The target is a four helix bundle protein from Candidatus Peregrinibacteria.

Target sequence: MAFASFEDIEAWKEARSLMRLVRKFTKRAVAKKDWAWADQISRATVSIMANIAEGNDATTNPEFIMFLGYAKRSAAEVRSLLYPGLDDGYVLEKEFEEASAMTKKIGAQLAKLMRYLHEHTKPNRIGTSKPATPLPSYQATNISCN

Starting minibinder: DPVERLRRVIREAKRAGVPGAERAEANLEALEAALKQVKGYPSAREELRKSIRRLRRRLRRRLRRRRRREEGGEEEEEEEEE

In silico complex, binder last:
């Protein structure tokens, strides 16, 4: 119950906010006829939300973790694509900082949820009777290097 | 139209009391919002449509299993791999 609600909502909500920011970039890119970059970053950004949603529909924690891994990889792809966007003038310096931070935050939120799910997948040691702390957002530290 | 097809299966799943129908509806709402934001970006739109189609297939499978149980009254499990 609490397991799938709070942390999934946060990473998904952050990805939705990222999509709105990315739309500003893609409009500029399209105005300069760079449809390929616009389509690539749009695909990577929606992949974050799509994989979180599809993972949320999963019946097992390992399956959910797999989709969250795909979402995390897509967030890194968006971050990578911000660099050519900056170089070509589609992304302003201040916007690059903001979007880059959002992709890192999404990655951290997803990693935290993946760790929580992994710990609650083991059959007999941790979480065997019931989840004691179903709030992964505050359990995982944001000082993680990854 | 994958959105409309999934929405139809969601309505049927809700009427049949299939677990996860409300979650599927929330997920569809999220994906619909994303589709509106990526008009004109065919790769982004196709990514989302694929997710919607996969969600529909999983929900339809649950709905078919539920209906078989209700009609037969007894469990007969015949798993088919696809």
């Amino acid at each position: 119950m609490a397991f799938a609600s709070f942390e999934d909502i946060e990473a998904w909500k952050e990805a939705r906010s990222l999509m709105r920011l990315v739309r500003k970039f893609t409009k500029r890119a399209v105005a300069k006829k760079d449809w390929a970059w616009a389509d690539q970053i749009s695909r990577a950004t929606v992949s974050i939300m799509a994989n979180i949603a599809e993972g949320n529909d999963a019946t097992t924690n390992p399956e959910f973790i797999m989709f969250l891994g795909y979402a995390k990889r897509s967030a890194a792809e968006v971050r990578s694509l911000l660099y050519p966007g900056l170089d070509d003038g589609y992304v302003l310096e201040k916007e690059f900082e903001e979007a880059s931070a959002m992709t890192k935050k999404i990655g951290a939120q997803l990693a935290k949820l993946m760790r929580y799910l992994h710990e609650h997948t083991k059959p007999n040691r941790i979480g065997t009777s019931k989840p004691a702390t179903p709030l992964p957002s505050y359990q995982a530290t944001n000082i993680s290097c990854n | 139209d994958p959105v409309e097809r999934l929405r139809r299966v969601i309505r049927e799943a809700k009427r049949a009391g299939v677990p996860g129908a409300e979650r599927a509806e929330a997920n569809l709402e999220a994906l619909e919002a994303a589709l509106k934001q990526v008009k004109g970006y065919p790769s982004a739109r196709e990514e989302l449509r694929k997710s919607i189609r996969r969600l529909r297939r999983r929900l339809r499978r649950r709905l078919r299993r539920r209906r078989r149980r209700e009609e037969g009254g007894e469990e007969e499990e015949e798993e088919e791999e696809e």

All structures and outcomes here are computed, and none has been tested by experiment.

The first variant has tyrosine in place of Arg23, which lies in the binder's second helix and rests against target Asn56. The takeaway is that predicted binding holds steady. The ring lies against target Ala4 instead, apparently an even trade, and the starting design remains the parent.

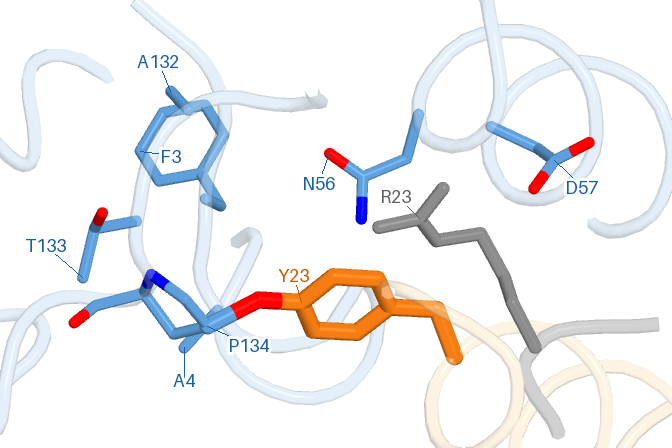
Tyrosine in place of binder Arg23, near target Ala4 and Asn56, with the old side chain gray, the new one orange and target residues blue. Dashes in these pictures mark polar contacts in a single prediction; the text counts only contacts that most of the models share.

Farther along that helix, leucine goes in place of Gln37, which leans on target Met19 and Arg23. With this substitution, the predicted verdict is improvement. Leucine keeps both neighbors and adds a backbone hydrogen bond to the target's Arg23. A nonpolar side chain probably suits the methionine and the arginine's hydrocarbon stem better than an amide does. This becomes the parent.

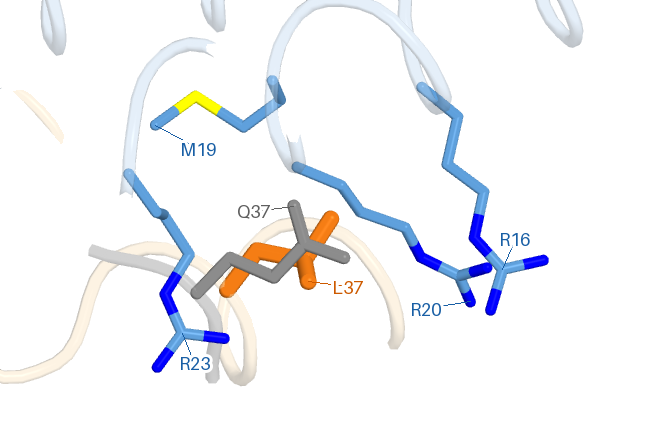
Leucine in place of binder Gln37, among target Arg16, Met19, Arg20 and Arg23.

Next comes leucine in place of Ala30, a second-helix residue touching target Trp12. In this variant, modelled recognition of the target is about equal to the parent's. The larger side chain meets the same tryptophan without finding another partner, and is not kept.

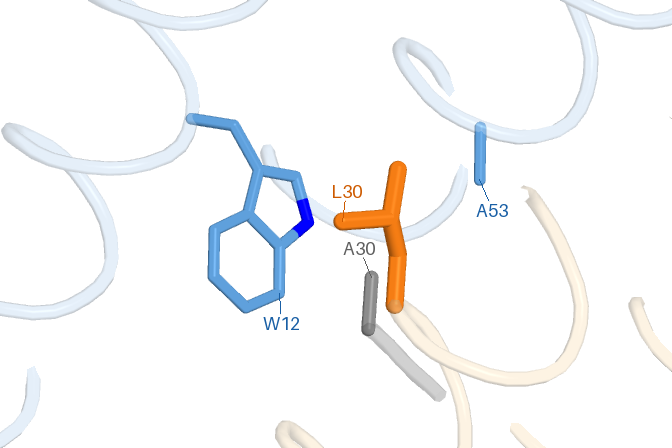
Leucine in place of binder Ala30, with target Trp12 and Ala53.

At the start of the third helix, glycine goes in place of Ser43, which touches target Arg43 and hydrogen-bonds to target Asp39 through both side chain and backbone. What this produces is essentially unaltered predicted binding. Only the backbone bond survives, suggesting that the hydroxyl adds little. The parent stands.

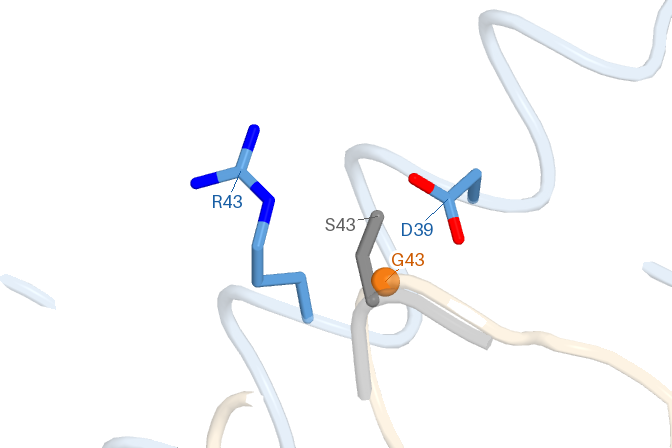
Glycine in place of binder Ser43, beside target Asp39 and Arg43.

Two turns along, alanine in place of Ser51 removes a hydroxyl that bonds to target Glu54. The upshot is that computed binding stays level. Alanine still sits against the glutamate, so that hydrogen bond seems dispensable, but the substitution is not adopted.

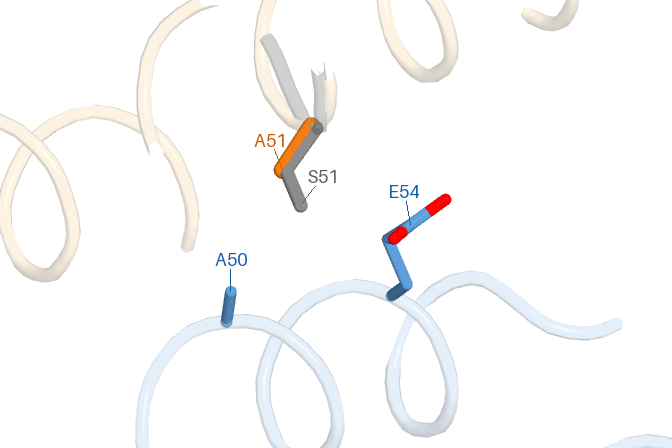
Alanine in place of binder Ser51, near target Ala50 and Glu54.

One variant combines tyrosine in place of Leu31 with glutamate in place of Ala44. The leucine, in the second helix, covers target Ala50 and Ala53, while the alanine, in the third, fits against target Ser42 and Val46. If both are introduced, the predicted verdict is severe impairment. The binder has no reliable placement, so its contacts cannot be read. Crowding is plausible at either site, but this pair cannot apportion blame and is dropped.

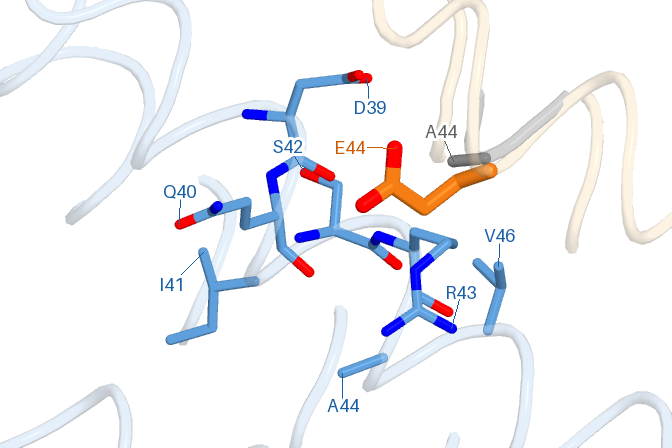
Glutamate in place of binder Ala44, with the variant laid onto the parent's pose, near target Asp39, Ser42, Arg43 and Val46.

Tyrosine in place of Leu31 is then tried alone, over the same target alanines. Here, predicted recognition is poorer than in the parent, which stays. The ring still touches both, but binder Leu37 loses its backbone bond to target Arg23, perhaps because the added bulk shifts the helix. The loss is milder than with the pair, implying that the glutamate did harm too.

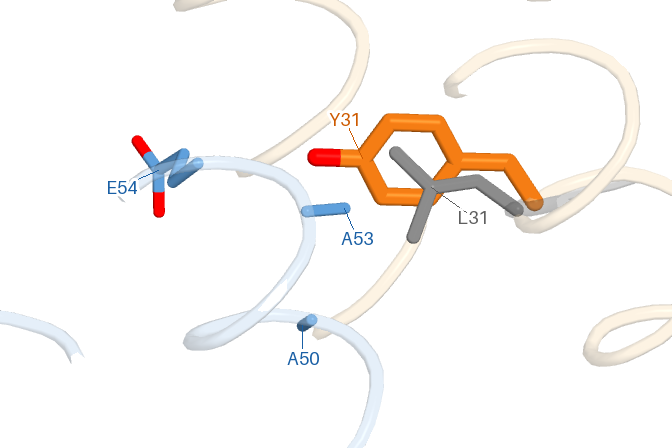
Tyrosine in place of binder Leu31, facing target Ala50, Ala53 and Glu54.

Leucine in place of Ala24 enlarges a second-helix residue that only grazes target Asp57. The result is much the same modelled binding. Leucine hardly reaches the aspartate either. Binder Arg23 picks up target Phe3, while binder Asn27 lets go of target Ala53 and binder Leu31 of target Ala50, with no evident net benefit. The parent is retained.

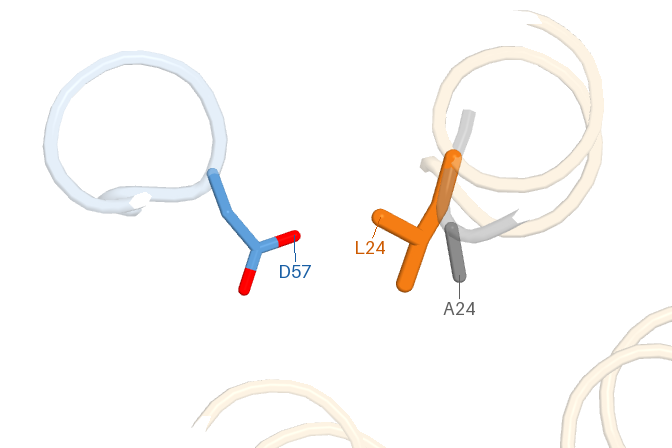
Leucine in place of binder Ala24, near target Asp57.

In the third helix, lysine goes in place of Arg54, which forms a salt bridge with target Glu54. The takeaway is that predicted binding barely moves. Lysine preserves the bridge, so either positive side chain seems to serve, and the parent keeps its arginine.

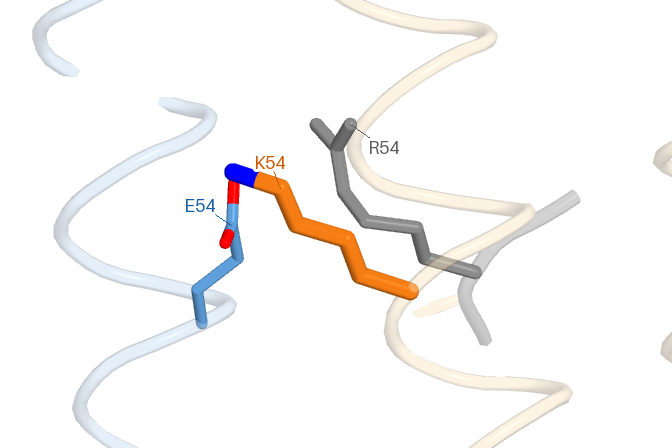
Lysine in place of binder Arg54, opposite target Glu54.

Aspartate in place of Ala44 returns to the spot against target Ser42 and Val46. If it is introduced, the computed verdict is impairment. It keeps those contacts and hydrogen-bonds to the serine, but sits close to target Asp39, and binder Val38 loses target Met19 and Val46. Charge repulsion is a likely cause, and could apply to the earlier glutamate as well. Alanine stays.

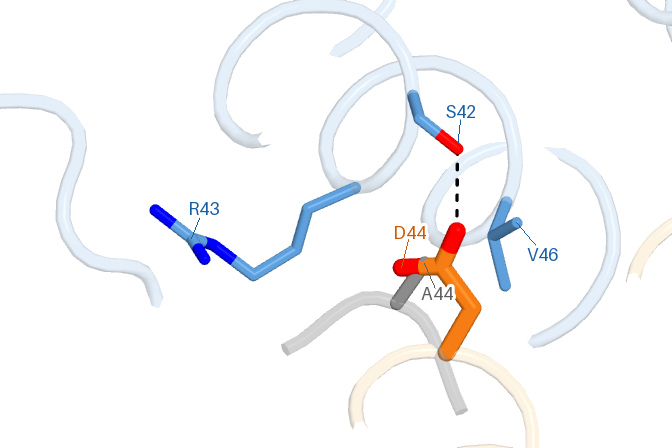
Aspartate in place of binder Ala44, with target Ser42, Arg43 and Val46.

Isoleucine in place of Leu37 comes together with histidine in place of Arg58. The leucine engages target Met19 and Arg23, and the third-helix arginine pairs with target Asp57. In this variant, predicted recognition falls below the parent's. Isoleucine holds only the methionine, losing the backbone bond too, and histidine scarcely reaches the aspartate. Either loss could be responsible, and neither substitution is kept.

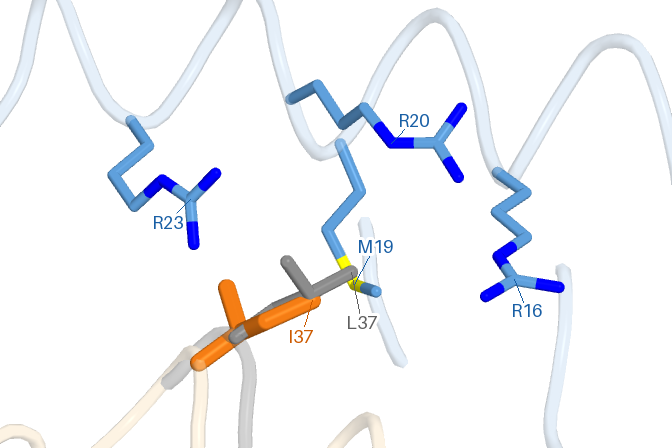
Isoleucine in place of binder Leu37, among target Arg16, Met19, Arg20 and Arg23.

Another pair, both in the second helix, puts serine in place of Asn27 and leucine in place of Ala30. The asparagine rests on target Ala53 and hydrogen-bonds to its backbone and to target Asn56, and the alanine touches target Trp12. What the pair produces is tighter predicted binding. Serine keeps both bonds, and leucine now spans the target's Trp12 and Ala53. Binder Ala33, Leu37 and Leu48 gain target Trp12, Met49 and Ala50, respectively, though binder Ser43 loses its backbone bond. Since Leu30 alone was neutral, the smaller serine may let it settle in, but serine is not tested alone. This is the new parent.

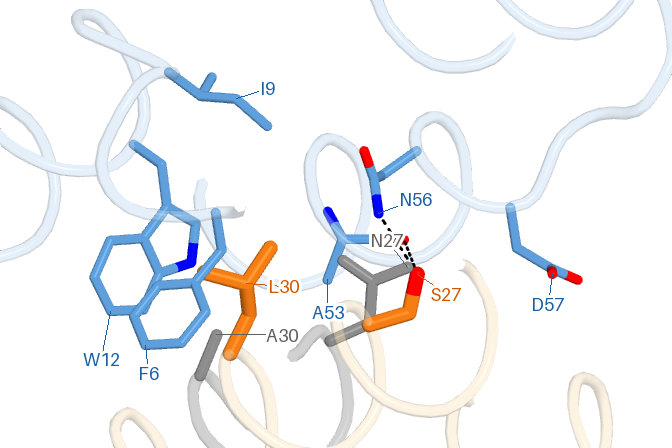
Serine in place of binder Asn27 and leucine in place of binder Ala30, near target Trp12, Ala53 and Asn56.

On this background comes glycine in place of Ser43, whose side chain still bonds to target Asp39. The upshot is that predicted binding improves. Glycine only brushes the target's Asp39 and Arg43, and binder Val38 and Glu47 each give something up, so the contacts do not explain the gain. The same substitution was neutral earlier, so its value seems to depend on context. It is carried forward.

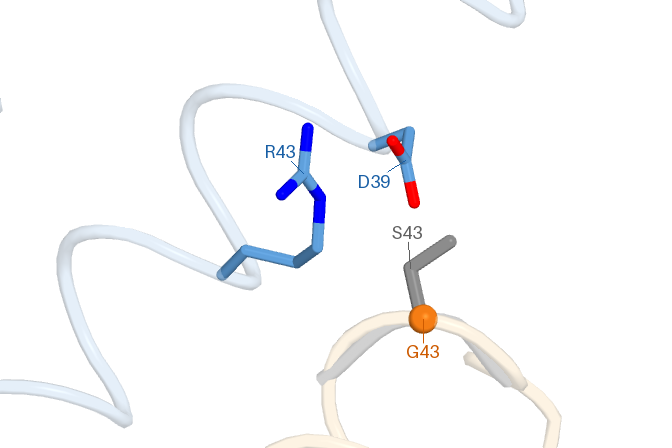
Glycine in place of binder Ser43, with the old binder laid onto the new pose, beside target Asp39 and Arg43.

Isoleucine in place of Leu30 reshapes the side chain lying across target Trp12 and Ala53. With it, the modelled verdict is impairment. Isoleucine also reaches target Phe6 and Met49, but binder Leu37 loses that methionine and binder Leu48 loses target Ala50. Branching near the backbone may disturb how both helices sit. Leucine stays.

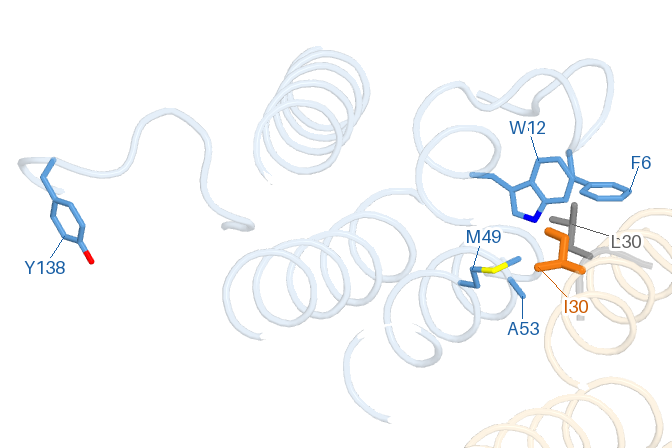
Isoleucine in place of binder Leu30, among target Phe6, Trp12, Met49 and Ala53.

Far along the third helix, phenylalanine in place of Arg62 replaces a salt-bridge partner of target Asp57. Predicted recognition in this variant roughly matches the parent's. The ring rests on target Thr59, to which binder Arg58 now hydrogen-bonds, perhaps offsetting the lost bridge. The parent is unchanged.

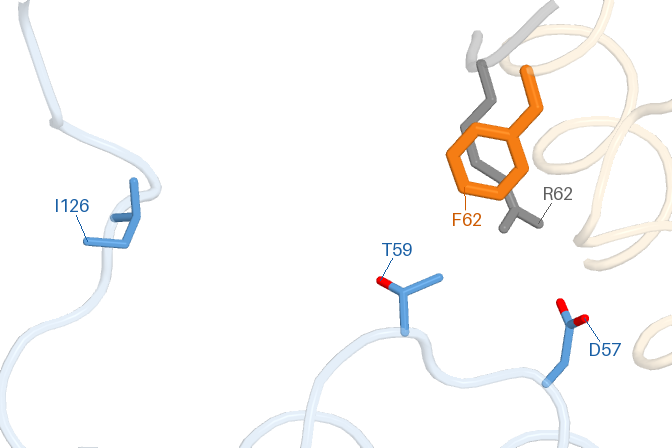
Phenylalanine in place of binder Arg62, near target Asp57 and Thr59.

Aspartate in place of Gly43 adds a side chain where the binder just skims target Asp39 and Arg43. What it produces is weaker computed binding. The new carboxylate lies against the target's Asp39, and the like charges probably repel, whereas serine and glycine were both uncharged. Glycine is retained.

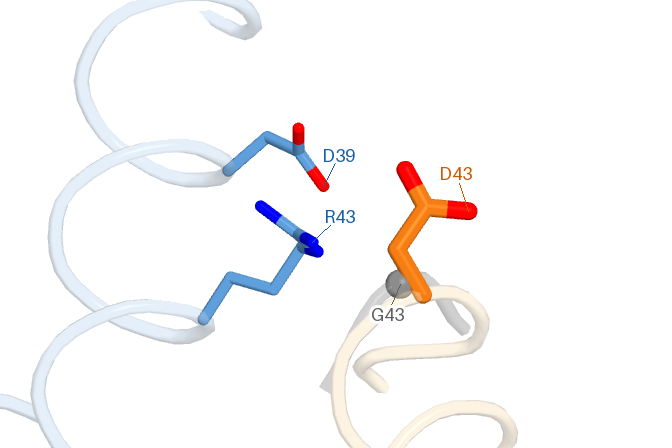
Aspartate in place of binder Gly43, beside target Asp39 and Arg43.

Alanine in place of Leu30 and glutamine in place of Leu37 restore two starting residues. Leu30 covers target Trp12 and Ala53, while Leu37 contacts target Arg16, Met19, Arg20 and Met49 and bonds through its backbone to target Arg23. The takeaway is that predicted binding deteriorates. Alanine touches the target's Phe6 and Trp12 but not Ala53, and glutamine keeps only Arg16 and the backbone bond. Lost hydrophobic packing is the likely reason, though the two shares cannot be separated. Both leucines stay.

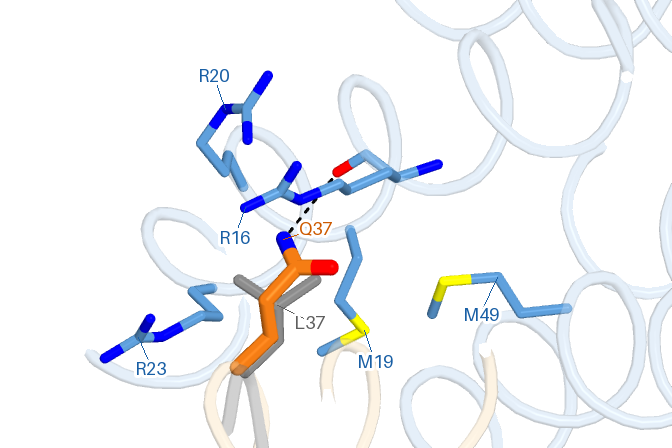
Glutamine in place of binder Leu37, among target Arg16, Met19, Arg20, Arg23 and Met49.

The best design overall therefore carries Ser27, Leu30, Leu37 and Gly43. It is predicted to bind far better than the starting design, with a confidently modelled interface.

Final sequence: DPVERLRRVIREAKRAGVPGAERAEASLELLEAALKLVKGYPGAREELRKSIRRLRRRLRRRLRRRRRREEGGEEEEEEEEE

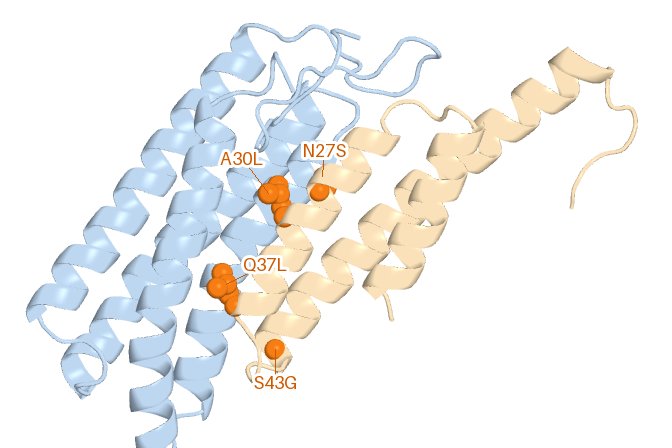
The final complex, with the target pale blue, the binder pale orange and the side chains that differ from the start as orange spheres.

Against this target, the predictions favor a nonpolar face on the binder's second helix, with leucine at 30 over target Trp12 and Ala53, at 31 over target Ala50 and Ala53, and at 37 beside target Met19 and Met49. Alongside Leu30, they favor a small hydrogen-bonding serine at 27. The third helix does best starting with small, uncharged residues, Gly43 and Ala44. Beyond them, binder arginines 54, 58 and 62 meet the acidic patch of target Glu54, Asp57 and Glu63, although 54 accepts lysine and 62 phenylalanine. Binder positions 23, 24 and 51 tolerate the substitutions tried. The predictions argue against tyrosine at 31, isoleucine at 30, isoleucine at 37 combined with histidine at 58, and negative charge at 43 or 44, next to the target's Asp39.